The binder covers a helical face of its target, a transcription factor domain-containing protein from Tulasnella calospora MUT 4182. This surface is largely aliphatic and aromatic, with polar and charged side chains around its edges. All structures and outcomes here are model predictions, so experiments could show something different.

The target sequence, which may be a single domain of the protein, is: MLLNHPTLTTDSWTLYIKASILISMVRSFNSRHWIFAASKDSEMSPASHGSPTESEEFRHLDQLIASFTANIPRAFRDPVGTKVDPLLYMVHLLPHVAMIQLHDPHAKPDSPNDYSTRQMLAATRSILDLIYKLCGTTYDLLHMDHSCSFGWFLAGASIIRFLKVKIDAKDGEEVMRLEQELGIVKYTHSI

The starting design, a 64-residue minibinder, is: MIEEEIKRLEKIIKLMAKHIKAYGKSIKKSGDEGEKEKFEAFKKEMEKLNKEFDELKERYKKNQ

A model of the two together, with the target as the first chain:
């Protein structure tokens, strides 16, 4: 249903409704999963990849969102082509918003090989591409969907999360160097 | 790499600022109090994001 786009009945509005359903499904999943995420100590289960995320529903949502983007009909693949189509822009934006919202609770920003981290980064990059395309136009932003800024905000928040980890790692390296120097001084004085 | 991510975030913030300005004008015309409340809440979230970003830029500058 969500992945089937018949030529005669498909337009930017029907695609937008389908993309909005992806958001609702992710938010419903996250709401129901909130209690289990608080008990992440059970992630020590040896059987799990991306541990609180082993449910069939999580894997289904992940695949569904990725497939939705891949199955957007060719006629609808350029929201800023000859002119900006604000509704089609949302069709391309919302699946990446859904992907960020699905993976954000599970991403490990200091682990670049983590699957949720990679999916979140890829979605963020895709939103950046959509921002860049729009910035290359003179389109009046008043006509963009009011919720565009929320999608752009999520990409920004994602970047801040990764920046914070990288900057904290640099700060931690400096603290460790100073502690090593201080430890050497303390050791020599305690003899 | 950190410089590239800072540049990416600056582009996002510039676009959001333009859109927020345009959206604020639209809300004044509509007079919808519920929409105005959501807009003000979002502006507060944007202020937090900008503050967090400014703090990270200052921390990064100190490490240079």
């Amino acid at each position: 249903m969500l992945l089937n786009h018949p030529t005669l009945t498909t337009d930017s509005w029907t695609l937008y409704i389908k993309a909005s359903i992806l958001i609702s499904m992710v938010r419903s999943f996250n709401s129901r999963h909130w209690i289990f995420a608080a008990s992440k100590d059970s992630e020590m289960s040896p059987a799990s990849h991306g541990s609180p995320t082993e449910s069939e529903e999580f894997r289904h949502l992940d695949q569904l969102i990725a497939s939705f983007t891949a199955n957007i009909p060719r006629a609808f693949r350029d929201p800023v082509g000859t002119k900006v189509d604000p509704l089609l822009y949302m069709v391309h934006l919302l699946p990446h918003v859904a992907m960020i919202q699905l993976h954000d609770p599970h991403a490990k920003p200091d682990s670049p090989n983590d699957y949720s981290t990679r999916q979140m980064l890829a979605a963020t990059r895709s939103i950046l591409d959509l921002i860049y395309k729009l910035c290359g136009t003179t389109y009046d932003l008043l006509h963009m969907d009011h919720s565009c800024s929320f999608g752009w905000f999520l990409a920004g928040a994602s970047i801040i999360r990764f920046l914070k980890v990288k900057i904290d790692a640099k700060d931690g390296e400096e603290v460790m160097r100073l502690e090593q120097e201080l430890g050497i001084v303390k050791y020599t004085h305690s003899i | 790499m950190i410089e590239e991510e800072i540049k990416r975030l600056e582009k996002i913030i510039k676009l959001m600022a333009k859109h927020i300005k345009a959206y604020g004008k639209s809300i004044k015309k509509s007079g919808d109090e519920g929409e105005k409340e959501k807009f003000e809440a979002f502006k507060k979230e944007m202020e937090k994001l900008n503050k967090e970003f400014d703090e990270l830029k200052e921390r990064y500058k100190k490490n240079q």

The binder lays two helices against the target. Each round changes the baseline, the best design so far, and is compared with it. All changes are to binder residues.

## Round 1: L9K and F42L

What is modeled here is L9K with F42L, and the pair appears to impair binding severely. In the first helix, L9 rests against target G156, I159 and I160, whereas lysine finds no lasting contact. In the second, leucine at 42 keeps target S149 and F153 but loses F150. Putting a charge on a nonpolar patch is the likelier cost, though the changes are not separated. The baseline stays.

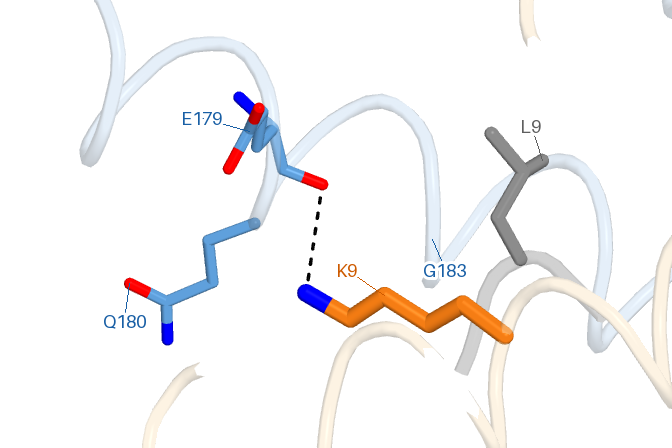
L9K near target E179, Q180 and G183, with the old binder laid onto the new pose, the old side chain gray, the new one orange and target residues blue. Only one of the repeated predictions is pictured each time, with dashes for its possible hydrogen bonds; only those that persist from model to model count as bonds in the text.

## Round 2: I2M and R59A

Our model suggests that I2M with R59A greatly hinders recognition of the target. Methionine near the binder's N-terminus keeps target L163 and K166 and trades K170 for I167. Alanine, late in the second helix, still meets target I167 but cannot form the arginine's salt bridges to D168 and D171. Either change could be responsible, and neither is kept.

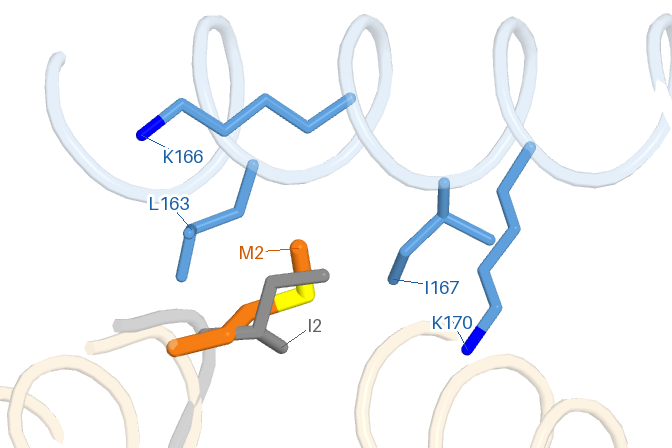
I2M beside target L163, K166, I167 and K170.

## Round 3: I2L and E45D

Within the binder, I2L and E45D decrease predicted affinity. Leucine at 2 reaches only target K166, letting go of L163 and K170, while the shorter acid at 45 still lies against F153. The lost contacts suggest that isoleucine's shape suits position 2 better. The baseline is unchanged.

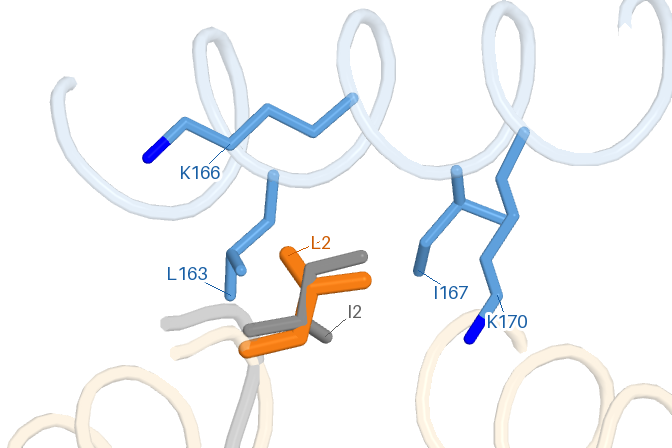
I2L with target L163, K166, I167 and K170.

## Round 4: L49E and L56I

Modeled together, L49E and L56I appear to leave binding about the same. Both lie in the second helix. Glutamate at 49 retains the leucine's contacts with target F153 and I160, adds G156 and hydrogen-bonds to the backbone of A157, which may offset the cost of a charge here. Isoleucine at 56 keeps target I160, K164 and I167 and adds L163. Neither is adopted.

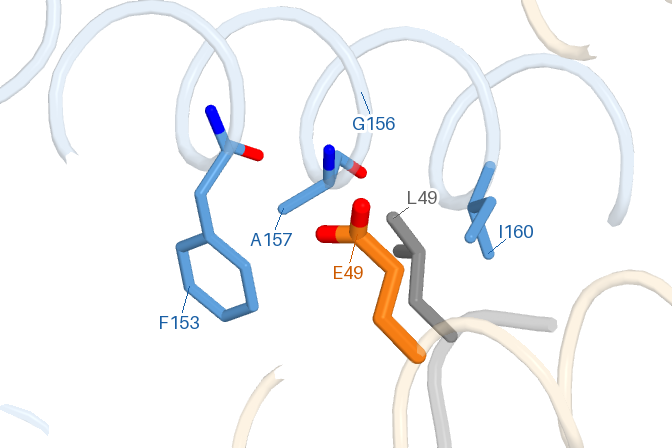
L49E among target F153, G156, A157 and I160.

## Round 5: I6L and M16G

The model suggests that I6L with M16G hinders recognition. Position 6 touches target L163 with either side chain. M16, midway along the first helix, lies against target W152 and F153, but glycine only grazes S149 and W152. Glycine probably leaves these rings uncovered, and it also tends to destabilize helices. The baseline stands.

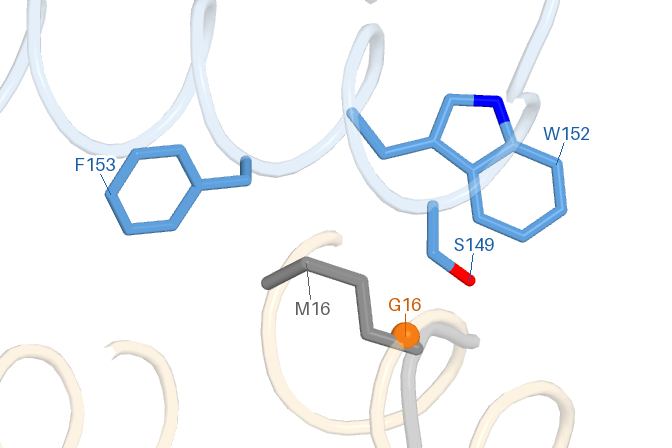
M16G next to target S149, W152 and F153.

## Round 6: L15I and Y60F

The L15I and Y60F changes hardly alter predicted affinity. Isoleucine at 15, in the first helix, keeps target C135 and W152 but loses I131 and L141. Position 60 makes only glancing contact with target I167 either way. The contacts do not explain why the thinner packing costs so little. Neither change carries forward.

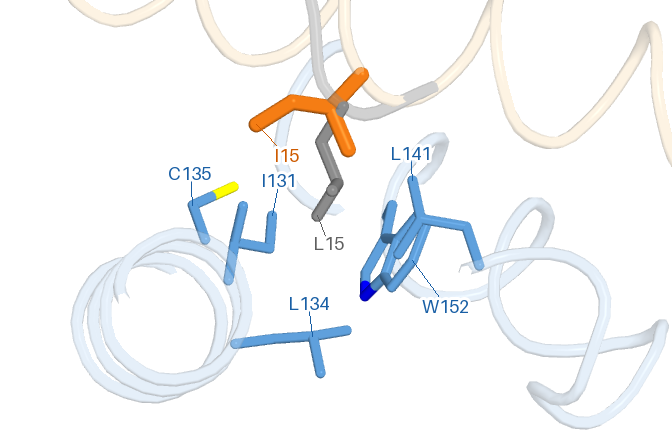
L15I with target I131, L134, C135, L141 and W152.

## Round 7: E52W and R59N

In the model, E52W with R59N appears to impair binding. Tryptophan at 52, in the second helix, stays against target I160 but gives up the salt bridge to K164. Asparagine at 59 keeps target I167 and replaces two salt bridges with a hydrogen bond to D168. The cost cannot be assigned to either change alone, and the baseline remains.

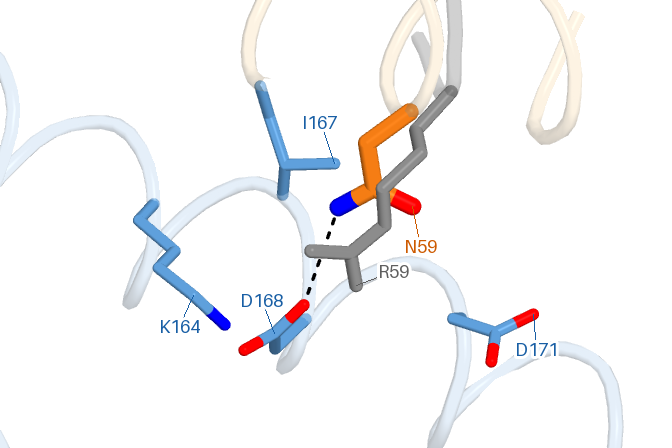
R59N near target K164, I167, D168 and D171.

## Round 8: E5D and I6V

Our model suggests that E5D with I6V strongly hinders recognition. In the baseline, both residues touch target L163, and E5 forms a salt bridge with K166. The variant cannot be placed on the target with confidence, so its contacts are unknown. Shortening two neighbors at once may leave this end of the first helix without enough reach. Both changes are dropped.

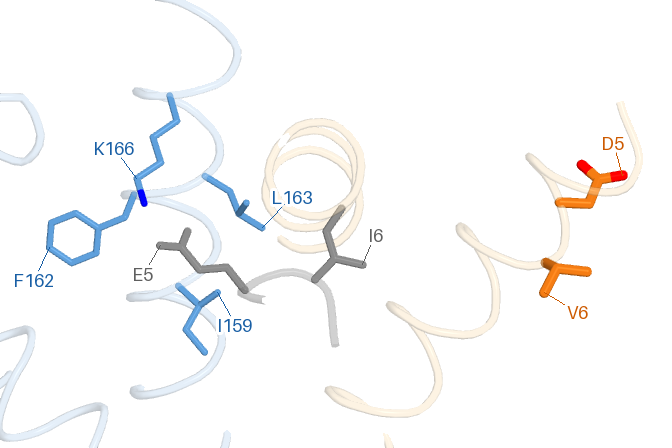
E5D and I6V, with the variant laid onto the earlier design's pose, beside target I159, F162, L163 and K166.

## Round 9: R59A and Q64N

Together, R59A and Q64N lower the binder's predicted affinity. Alanine at 59 loses the salt bridges to target D168 and D171 and scarcely reaches I167. The terminal residue 64 only brushes target K170, before and after. This points to position 59, where alanine is probably too small to cover the surface. The baseline holds.

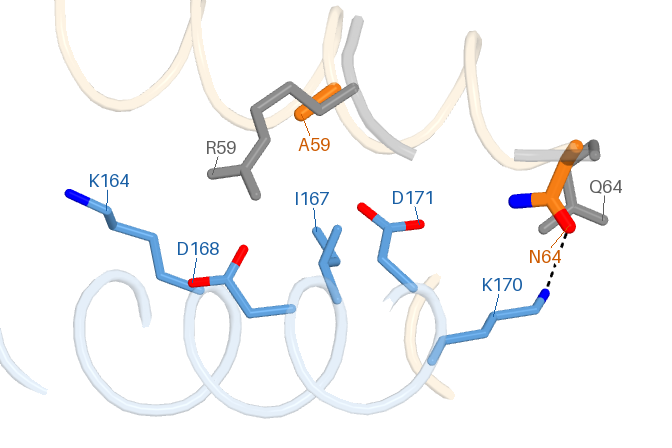
R59A and Q64N with target K164, I167, D168, K170 and D171.

## Round 10: K38H and R59L

What is modeled next is K38H with R59L, and it appears to enhance binding greatly. Position 38, in the second helix, has no stable target contact with either residue. Leucine at 59 gives up both salt bridges but packs against target K164 as well as I167. In the first helix, binder E5 gains a salt bridge to target R125, and binder R8 gains one to D129.

The arginine's bridges therefore seem dispensable. Leucine may offer nonpolar bulk that alanine and asparagine lack, although its effect is not isolated from K38H. Both changes enter the baseline.

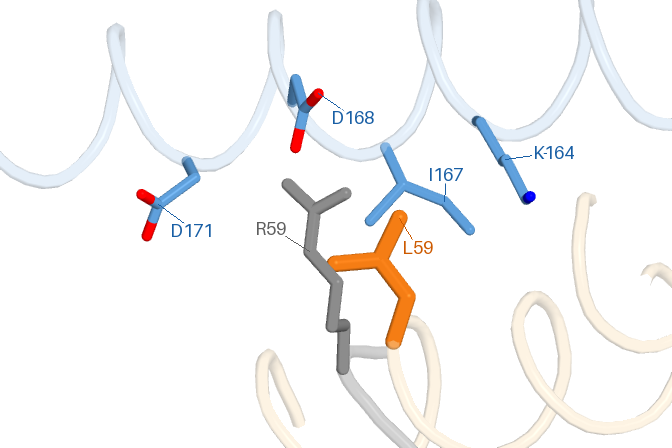
R59L beside target K164, I167, D168 and D171.

## Round 11: I2M and R8L

The model suggests that I2M with R8L badly hinders recognition. The binder shifts on the target. R8 had paired with target D129 and leaned on Y132, whereas leucine meets I184, Y187 and T188. Methionine at 2 keeps target I167 and exchanges K166 for L163 and V175. Binder E5 loses both salt bridges and sits near the like-charged target E179. R8 may help hold the helix in register, but I2M also appeared in an earlier poor variant. Neither is kept.

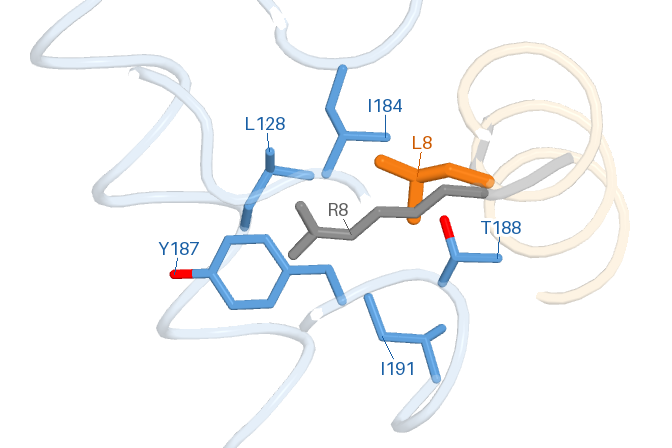
R8L, with the old binder laid onto the new pose, among target L128, I184, Y187, T188 and I191.

## Round 12: R8V and L9Q

The R8V and L9Q changes sharply decrease predicted affinity. Valine at 8 leaves target D129 and Y132 for T188. Glutamine at 9 keeps target I160 and hydrogen-bonds to the backbone of G156, but loses I159. Binder K11 and I12 also come off target Y132. The result fits a preference for arginine at 8, a nonpolar residue at 9, or both. The baseline stays.

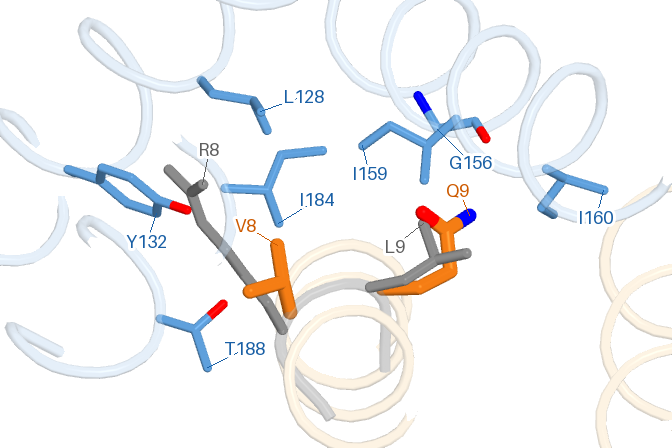
L9Q and R8V, with the old binder laid onto the new pose, near target L128, Y132, G156, I159, I160, I184 and T188.

## Round 13: E5V and L15F

When modeled, E5V with L15F appears to impair binding. Valine at 5 still touches target L163 but forfeits the salt bridges to R125 and K166, and binder R8 loses its bridge to D129. Phenylalanine at 15 keeps target I131, L134, C135 and L141 and adds W152. The lost charge pairs seem the likelier cause. Both changes are set aside.

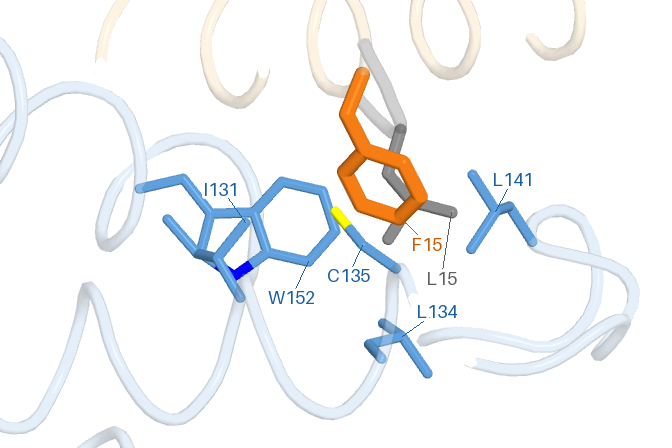
L15F with target I131, L134, C135, L141 and W152.

## Round 14: M16I and H19Y

Our model suggests that M16I with H19Y enhances recognition. Isoleucine at 16 covers target W152 and F153 as methionine did. One turn along, H19 had hydrogen-bonded to target S149 and the backbone of L141. Tyrosine bonds to H146 instead, while packing against L141, S149 and W152. Its larger ring may fill this partly polar site better, though M16I could share the credit. Both join the baseline.

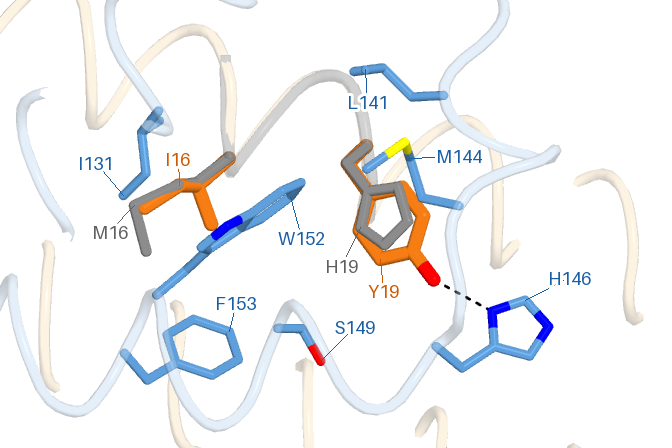
H19Y and M16I among target I131, L141, M144, H146, S149, W152 and F153.

## Round 15: F42D and N63S

Within the binder, F42D and N63S increase predicted affinity. F42 had packed against target H146, S149 and F153. Aspartate keeps F153 and hydrogen-bonds to S149, and binder H38 now bonds to the backbone of target H146. Near the C-terminus, serine at 63 loosens contact with target I167 and D171. The new hydrogen bonds plausibly suit this polar edge, though neither change is tested alone. The variant becomes the baseline.

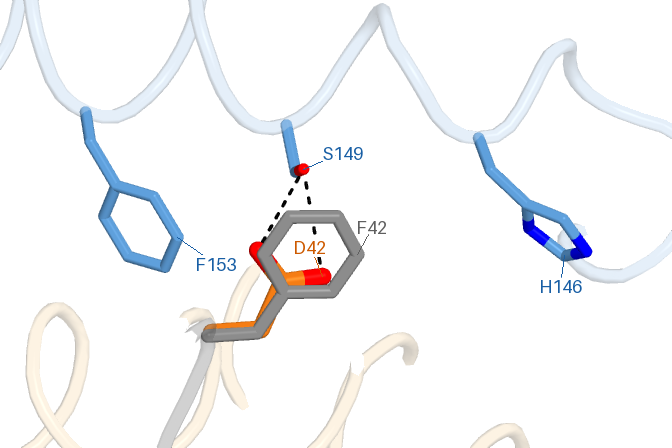
F42D beside target H146, S149 and F153.

## Round 16: L15F and Y23F

The modeled pair L15F and Y23F appears to leave binding essentially unaffected. Phenylalanine at 15 adds target I131 and W152 to the leucine's contacts, while binder I16 loses I131, so the gain may be offset. Further along the first helix, position 23 rests on target H146 with or without its hydroxyl. This result supports E5V as the main cost in round 13. The baseline is retained.

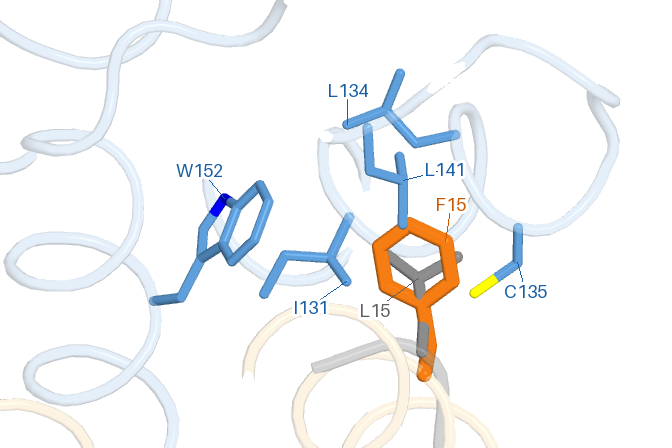
L15F next to target I131, L134, C135, L141 and W152.

## Round 17: Y23I and F53L

The model suggests that Y23I with F53L has little effect on recognition. Isoleucine at 23 moves from target H146 to L142. Binder Y19 loses its hydrogen bond to H146 and binder E35 gains one, perhaps an even trade. Position 53, in the second helix, only skims target I160 with either residue. Neither change is adopted.

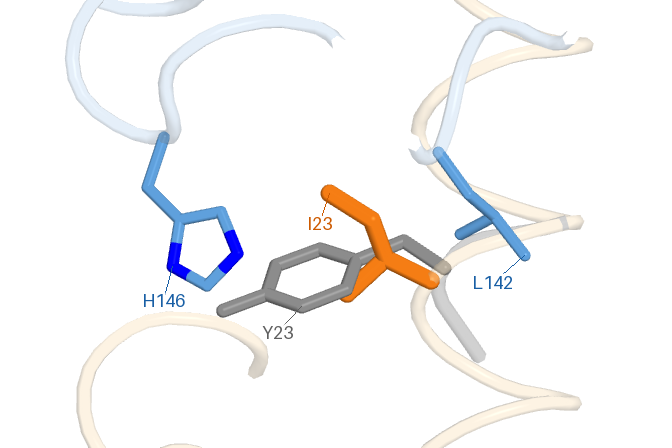
Y23I with target L142 and H146.

## Round 18: E35K and D42Y

The E35K and D42Y changes leave predicted affinity roughly where it was. Lysine at 35 loses a faint contact with target H146. Tyrosine at 42 trades the hydrogen bond to target S149 for bonds to the side chain and backbone of H146, and packs against H146, S149 and F153. Binder Y19 and H38 lose their own bonds to H146, so tyrosine may simply take over their role. The baseline stays.

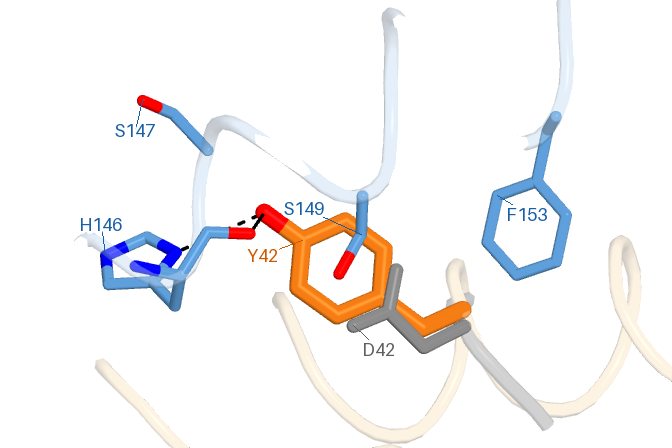
D42Y near target H146, S147, S149 and F153.

## The resulting design

The best design overall comes from round 15 and carries M16I, H19Y, K38H, F42D, R59L and N63S. It is predicted to bind far better than the starting design, and its modeled interface is confident.

Its sequence is: MIEEEIKRLEKIIKLIAKYIKAYGKSIKKSGDEGEKEHFEADKKEMEKLNKEFDELKELYKKSQ

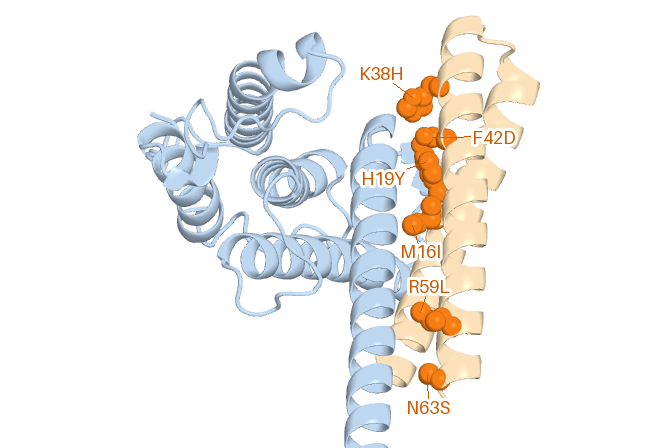
The whole final complex, with the target pale blue, the binder pale orange and side chains that differ from the start shown as orange spheres.

## What this target wants

The predictions favor a nonpolar strip along the first helix: binder L9 on target I159 and I160, I12 on L128, I131 and Y132, L15 on L134, C135 and L141, and I16 on W152 and F153. The second helix extends it with M46 and L49 on target F153, L56 on I160 and L163, and L59 on K164 and I167.

Around that strip, they favor isoleucine at 2 and long charged side chains at 5 and 8, with glutamate facing target R125 and K166 and arginine facing D129. Near target H146 and S149, they favor hydrogen-bonding residues such as binder Y19, H38 and D42, with tyrosine a comparable option at 42. Positions 15, 23 and 53 appear to accept other hydrophobic residues.

Since every change is tested in a pair, the cautions are inferences. The predictions argue against methionine or leucine at 2, shorter side chains at 5, aliphatic ones at 8, lysine or glutamine at 9, glycine at 16, and alanine or asparagine at 59.